# Mutating a nanobody against a Chloroflexota monooxygenase

The target is a monooxygenase from Chloroflexota, possibly a single domain of it.

Target sequence: MSDMLLQLNFKYNVTSAEYEGAVSPLADQFAAVPGLRWKIWMINETESEAGGIYLFEDEASLKALLESELAAGVMAHPALSDFSVKTFAVMDALTVVTRGPVG

Starting nanobody, numbered sequentially along the chain: QVQLQESGGGLVQPGGSLRLSCAASGSITSRDTGGWYRQAPGKQREPVAISKAGGKTNYAEPVKGRFTISRDNAQNKVYLQMNSLKPEDTAVYYCWLLSIREISISWGQGTQVTVSS

Structure prediction before any mutation:
């Protein structure tokens, strides 16, 4: 019932191609995160900003990711900086009308 | 939101030591992750040290063996002990904290460290 969205973004100091190559191997690890329903991977090449929108089944699963070695590796990575974390509840009725991938 | 304030920066000669302190306005627990970044003039911010959930630590390669991150959760503080300082360590040092209770990242305003003879 308590689906939560996490927005986790950051700046990268390598080329966009180098960033993509470095994070591509992590996709399977993120796919295995308990309670994660999906992640939309995001990039803005002009601003050298990247990150993701994550849908979690509940707040506990979201917090568990943030405590994990996977998240710590991202936050300690020398190519990344300026981390931003925001959370949102899903506005279910509106999201369904626009066919947002929730549920 | 937790607010952070750094202290302990200053001018020191090469080979010297400094201890940076970061005071948090709220509780720090073993679930939280804290760390230090630095930014030298004209350069990008770079990570220095991280204290992970559960207390494990990691260090950037240039500072391994010279810097030690620690924290005192009872006092809501994170520390960076900097030994064998070099001119290339000159930078503004920023602490940061990922609070699991608040699900937020906080950044301090920074403290200047200058290593010069």
């Amino acid at each position: 019932m308590s689906d939560m969205l996490l927005q986790l973004n950051f700046k990268y100091n390598v080329t966009s191609a180098e960033y993509e190559g470095a994070v591509s191997p992590l996709a399977d690890q993120f796919a295995a995160v308990p309670g994660l329903r999906w992640k939309i991977w995001m990039i803005n090449e002009t601003e050298s900003e990247a990150g993701g929108i994550y849908l979690f089944e509940d707040e506990a699963s979201l917090k568990a990711l943030l405590e994990s070695e996977l998240a710590a590796g991202v936050m300690a990575h020398p190519a990344l900086s300026d981390f931003s974390v925001k959370t949102f509840a899903v506005m279910d009725a509106l999201t369904v009308v626009t066919r947002g991938p929730v549920g | 939101q937790v607010q952070l304030q750094e202290s302990g920066g200053g001018l020191v000669q090469p080979g010297g030591s400094l201890r940076l302190s970061c005071a948090a306005s709220g509780s720090i627990t073993s679930r939280d992750t804290g760390g230090w970044y630095r930014q030298a003039p004209g350069k990008q911010r770079e990570p220095v040290a991280i204290s992970k959930a559960g207390g494990k630590t990691n260090y950037a390669e240039p500072v391994k063996g010279r810097f030690t991150i620690s924290r005192d959760n009872a006092q809501n503080k994170v520390y960076l002990q900097m030994n064998s300082l070099k001119p290339e360590d000159t930078a503004v040092y920023y602490c940061w904290l990922l609070s699991i209770r608040e699900i937020s990242i906080s950044w301090g305003q920074g403290t200047q460290v200058t290593v010069s003879s």

All structures and outcomes here are computed, with each effect taken from a comparison of predicted interfaces rather than from a measurement.

## The CDR3 loop and nearby contacts

Q: The starting nanobody is the first reference. In its CDR3, L98 rests on the target's L66 and M75, and I105 on the target's F83 and V85. With L98->D/I105->E, is the predicted complex more or less stable?

A: Much less stable. No reliable binding arrangement emerges. Two charges now replace side chains that covered hydrophobic surface, and burying them is probably costly.

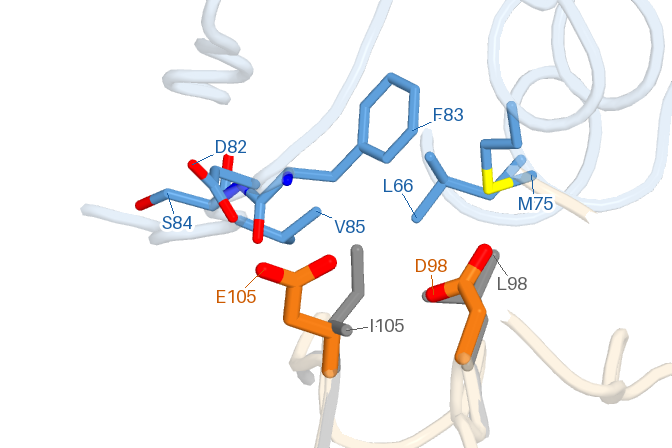
L98->D/I105->E laid onto the reference pose near target L66, M75, F83 and V85, with old side chains gray, new ones orange and target residues blue. Here and below, any dashes link polar atoms that lie close in one sampled model; the text counts only contacts that most of the models share.

Q: K52 in CDR2 forms a salt bridge with the target's E69 and touches A72, while R101 in CDR3 only grazes the target's K63. Does K52->T/R101->L help or hurt predicted binding?

A: Neither, so the reference stays. T52 still touches A72, and L101 is as peripheral as the arginine. The binder's K56 takes over the bridge to E69, which may explain why K52 is dispensable.

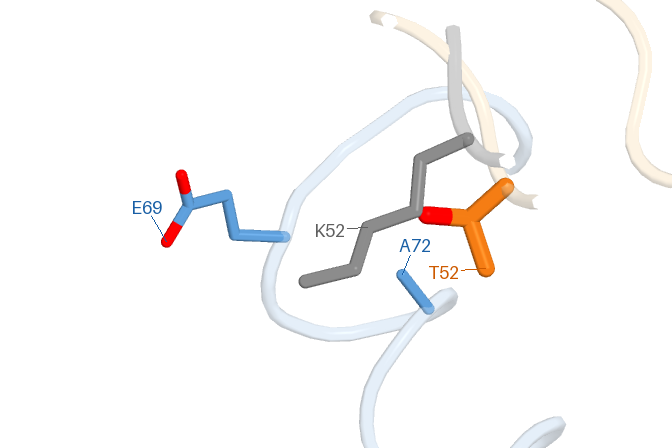
K52->T beside target E69 and A72.

Q: I100 in CDR3 lies against the target's helical K63, L66 and E67, and I105 against its F83 and V85. True or false: I100->A/I105->V strengthens predicted binding.

A: False; it gets far weaker, and the nanobody has no dependable placement. Both side chains shrink, so lost packing is plausible, but their shares cannot be separated.

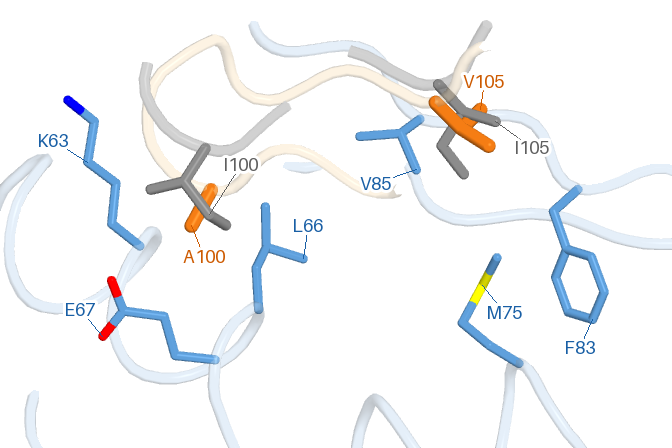
I100->A/I105->V with target K63, L66, E67, F83 and V85.

Q: If L98->Y alone replaces the leucine touching the target's L66 and M75, is the modelled complex more or less stable?

A: Much less stable, with no convincing pose. This single mutation shows how selective position 98 is. The space between these helical residues probably cannot hold a rigid ring and its hydroxyl.

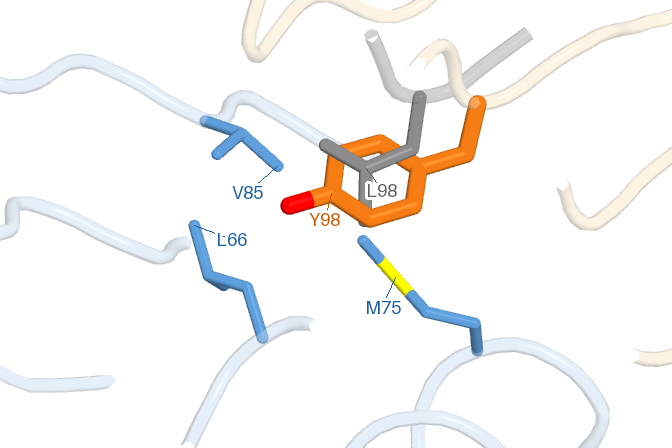
L98->Y among target L66, M75 and V85.

Q: L98->V/I105->S shrinks the residue on the target's L66 and M75 and the one on its F83 and V85. Does it help or hurt the predicted interface?

A: It hurts badly. V98 touches only V85, and the binder's Y37 loses a hydrogen bond to the target's L80 backbone. S105 bonds to the F83 and V85 backbone, and the binder's W107 to that of F83, but this is not enough. Valine may be too short to reach the helices.

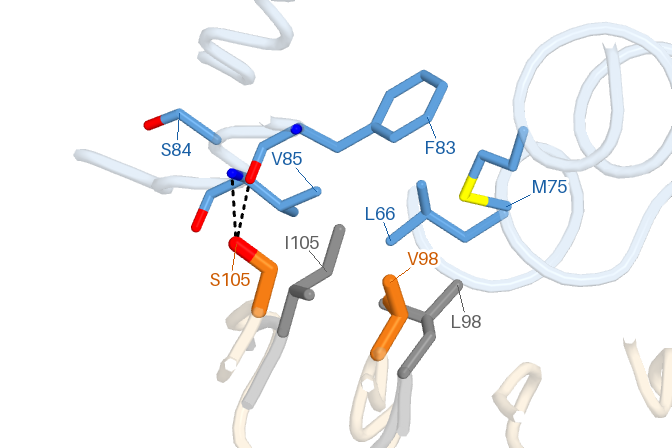
L98->V/I105->S near target L66, M75, F83 and V85.

## CDR2 and the target's helical surface

Q: K52 contacts the target's E69 and A72, and I105 its F83 and V85. True or false: K52->F/I105->T strengthens predicted binding.

A: True, binding is expected to improve, and this mutant becomes the reference. F52 gives up the salt bridge but spreads over A72, M75 and A76, a nonpolar patch that should suit a flat ring. T105 keeps touching V85 and hydrogen-bonds to the F83 backbone. The binder's N58 gains contact with A76 and L98 with V85, while I50 leaves A76 and Y37 loses its bond to L80. Either mutation could contribute.

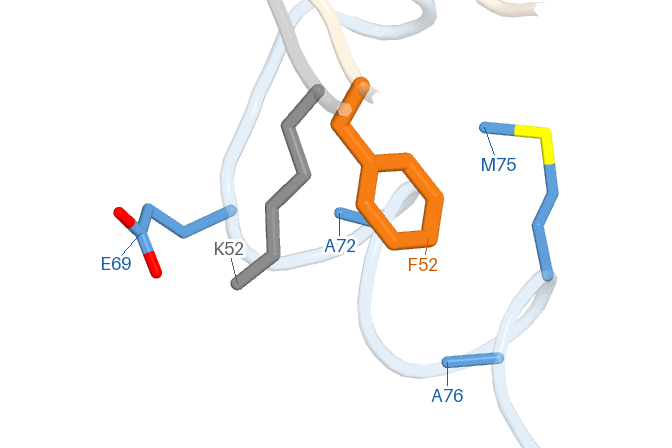
K52->F with target E69, A72, M75 and A76.

Q: F52 now covers the target's A72, M75 and A76. With F52->S, is the predicted complex more or less stable?

A: Less stable. Serine scarcely reaches A72, and the binder's I50 returning to A76 does not compensate. The ring's broad coverage appears to matter.

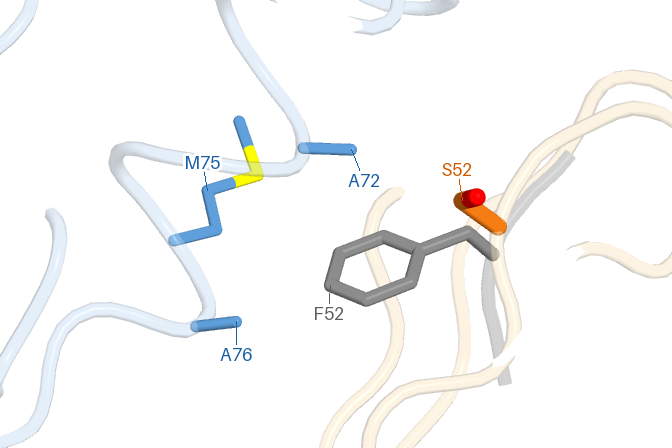
F52->S facing target A72, M75 and A76.

Q: N58 in CDR2 sits against the target's A76. Does N58->I help or hurt modelled binding?

A: It hurts. I58 still touches A76, while the binder's Y37 gains a hydrogen bond to the M75 backbone and L98 loses V85. These small shifts do not clearly explain the result.

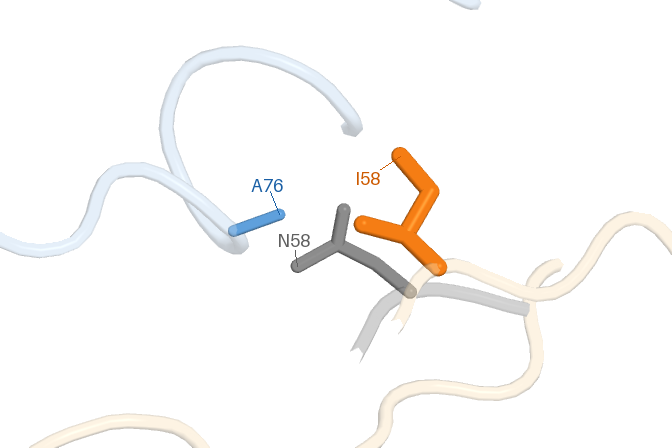
N58->I next to target A76.

Q: F52 lies on the target's A72, M75 and A76, and L98 on its L66, M75 and V85. True or false: F52->I/L98->F strengthens predicted binding.

A: False; it gets far weaker, leaving no trustworthy pose. As with tyrosine, a ring at 98 probably crowds the site, although removing the ring at 52 may add to the loss.

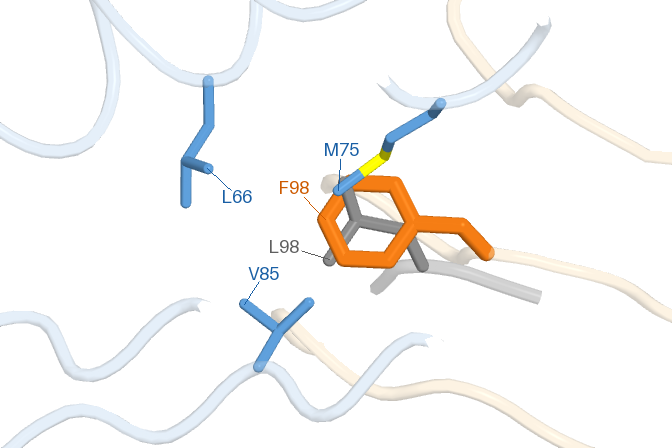
L98->F among target L66, M75 and V85.

Q: R31 in CDR1 forms a salt bridge with the target's E67, and K56 in CDR2 forms one with its E69. With R31->F/K56->L, is the modelled complex more or less stable?

A: Much less stable. F31 only brushes E67, and L56 has no lasting target contact. New hydrogen bonds, from the binder's R45 to S81 and T105 to V85, do not offset this. The glutamates seem to need positive partners, though neither bridge is tested alone.

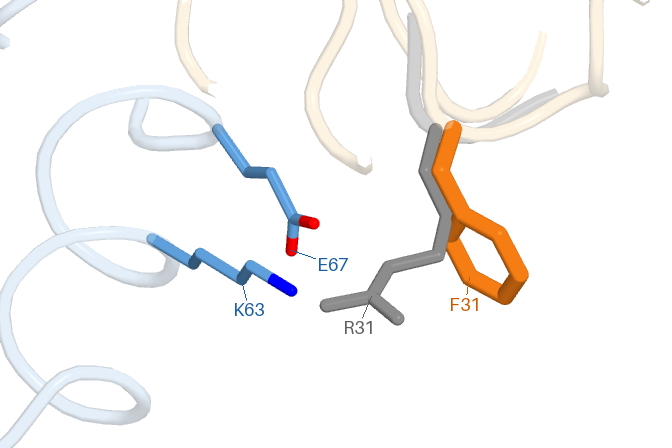
R31->F near target K63 and E67.

Q: F52->L keeps a hydrophobic residue where the ring covers the target's A72, M75 and A76. Does it help or hurt predicted binding?

A: It hurts. Leucine reaches only A72, though the binder's R45 adds a backbone hydrogen bond to S81. Hydrophobicity alone seems insufficient without the ring's span.

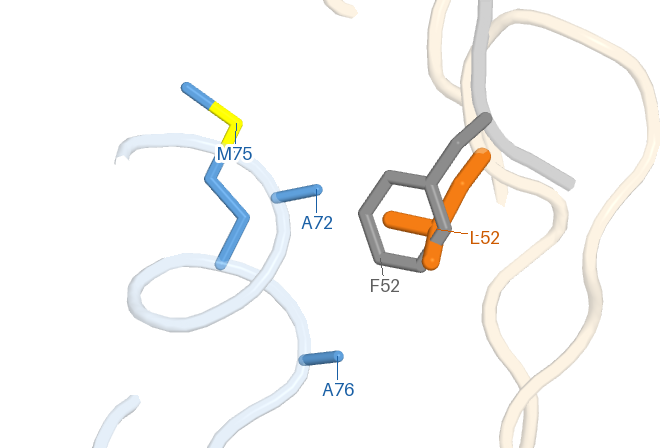
F52->L facing target A72, M75 and A76.

## The target's strand and the helices beside it

Q: I103 in CDR3 touches the target's helical E59, L62 and K63 and its strand residue T87, while F52 covers A72, M75 and A76. True or false: F52->N/I103->L strengthens predicted binding.

A: False; it gets weaker. L103 keeps all four neighbors, but N52 retains only A72. The binder's Y37 gains a bond to the M75 backbone and I50 touches A76. Given the single mutations at 52, the missing ring is the likelier cause.

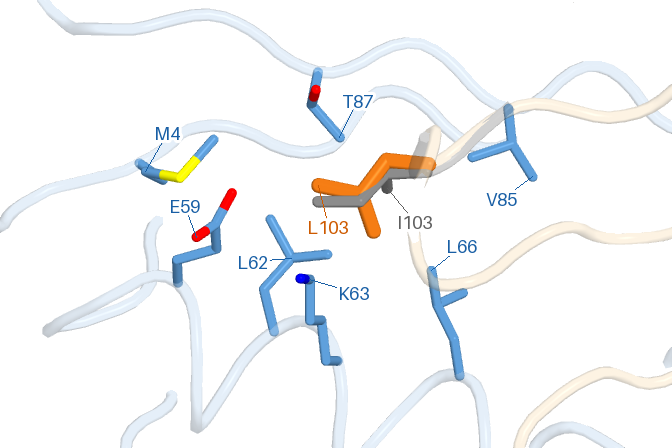
I103->L with target E59, L62, K63 and T87.

Q: F52->L/I103->M changes the same residues, one on the target's A72, M75 and A76, the other on its E59, L62, K63 and T87. Is the predicted complex more or less stable?

A: Less stable, as with F52->L alone. M103 preserves the isoleucine's contacts, while L52 again touches only A72. The binder's Y37, T105 and W107 gain hydrogen bonds to the target backbone, but these apparently cannot replace the ring.

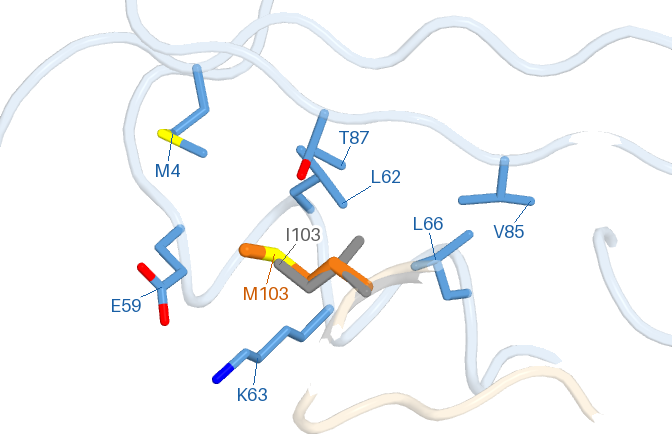
I103->M with target E59, L62, K63 and T87.

Q: F52 spans the target's A72, M75 and A76, and N58 also touches A76. Does F52->Y/N58->D help or hurt modelled binding?

A: It hurts badly. Y52 touches A72 and hydrogen-bonds to its backbone but leaves M75 and A76, and D58 is almost out of contact. The hydroxyl may shift the ring, or aspartate may be unwelcome near this nonpolar patch and the acidic E69.

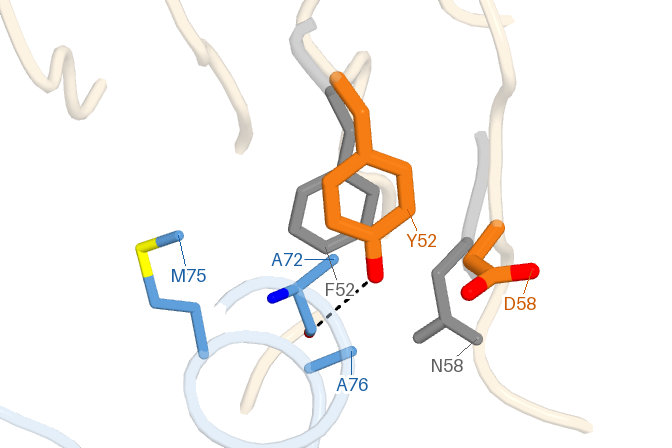
F52->Y/N58->D near target A72, M75 and A76.

Q: T105 hydrogen-bonds to the target's F83 backbone and rests on V85. True or false: T105->S strengthens predicted binding.

A: True, and this mutant becomes the reference. S105 bonds to the backbone of both F83 and V85, and its own backbone pairs with V85. The binder's Y37 and R45 gain hydrogen bonds to M75 and S81, and I50 touches A76. Dropping a methyl probably lets CDR3 approach the strand more closely. This also points to valine as the problem in L98->V/I105->S.

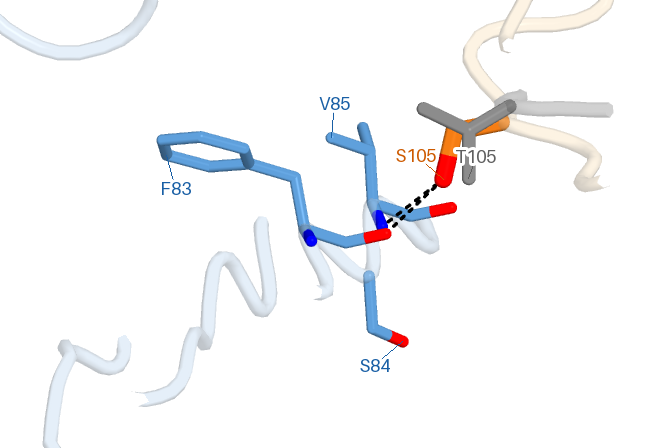
T105->S along target F83, S84 and V85.

Q: T33 in CDR1 hardly reaches the target's M75, and I103 touches its E59, L62, K63 and T87. With T33->V/I103->L, is the predicted complex more or less stable?

A: More stable, so both mutations are kept. V33 settles against M75, where a methyl plausibly suits better than a hydroxyl. L103 loses L62 but hydrogen-bonds to T87 through its backbone. The binder's R45 packs against D82, while Y37 loses its contacts with M75 and F83, and I50 leaves A76. Neither mutation can be credited alone.

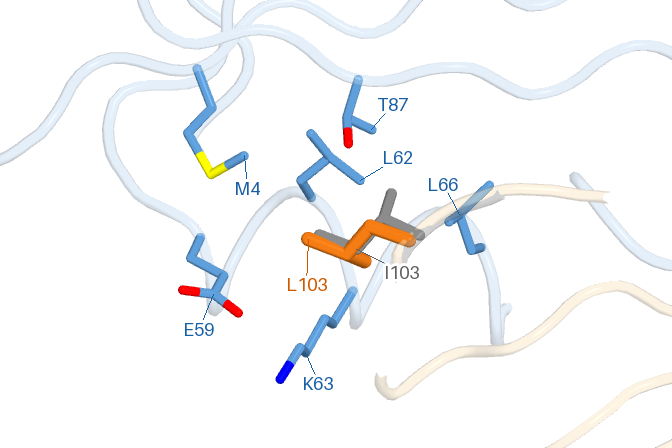
I103->L with target E59, L62, K63 and T87.

## What the target wants

The best design carries T33->V/K52->F/I103->L/I105->S. Its interface is confidently modelled, and its predicted binding is far better than that of the starting nanobody.

Final sequence: QVQLQESGGGLVQPGGSLRLSCAASGSITSRDVGGWYRQAPGKQREPVAISFAGGKTNYAEPVKGRFTISRDNAQNKVYLQMNSLKPEDTAVYYCWLLSIRELSSSWGQGTQVTVSS

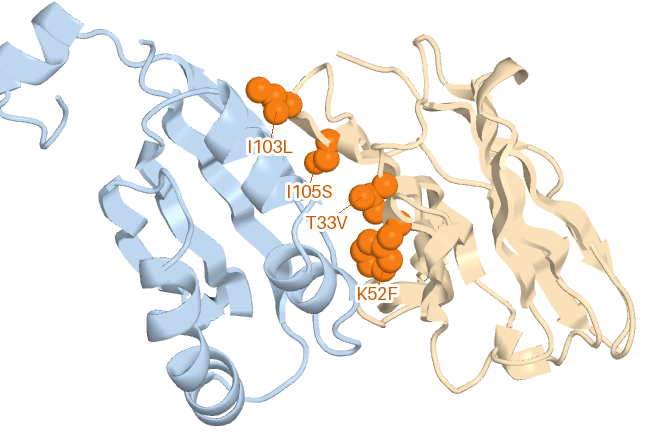
The whole final complex, with the target pale blue, the binder pale orange and side chains that differ from the start as orange spheres.

The predictions favor a hydrophobic center around the target's M75, contacted by the binder's V33, F52, W96 and L98. Leucine at 98 fits among L66, M75 and V85, and every mutant that replaces it fares far worse. Phenylalanine at 52 is the only residue tried there that spans A72, M75 and A76.

Along the target's strand, they favor a small, polar serine at 105, bonding to the V85 backbone, with the binder's W96 and W107 bonding to that of F83. Sizable aliphatic residues at 100 and 103 cover the neighboring helix, though neither position is tested alone. Around this center, the binder's R31, K56 and R45 pair with the target's E67, E69 and D82.

The predictions argue against rings, charge or a shorter side chain at 98, giving up F52, putting isoleucine in place of N58, and removing the salt bridges of R31 and K56 together.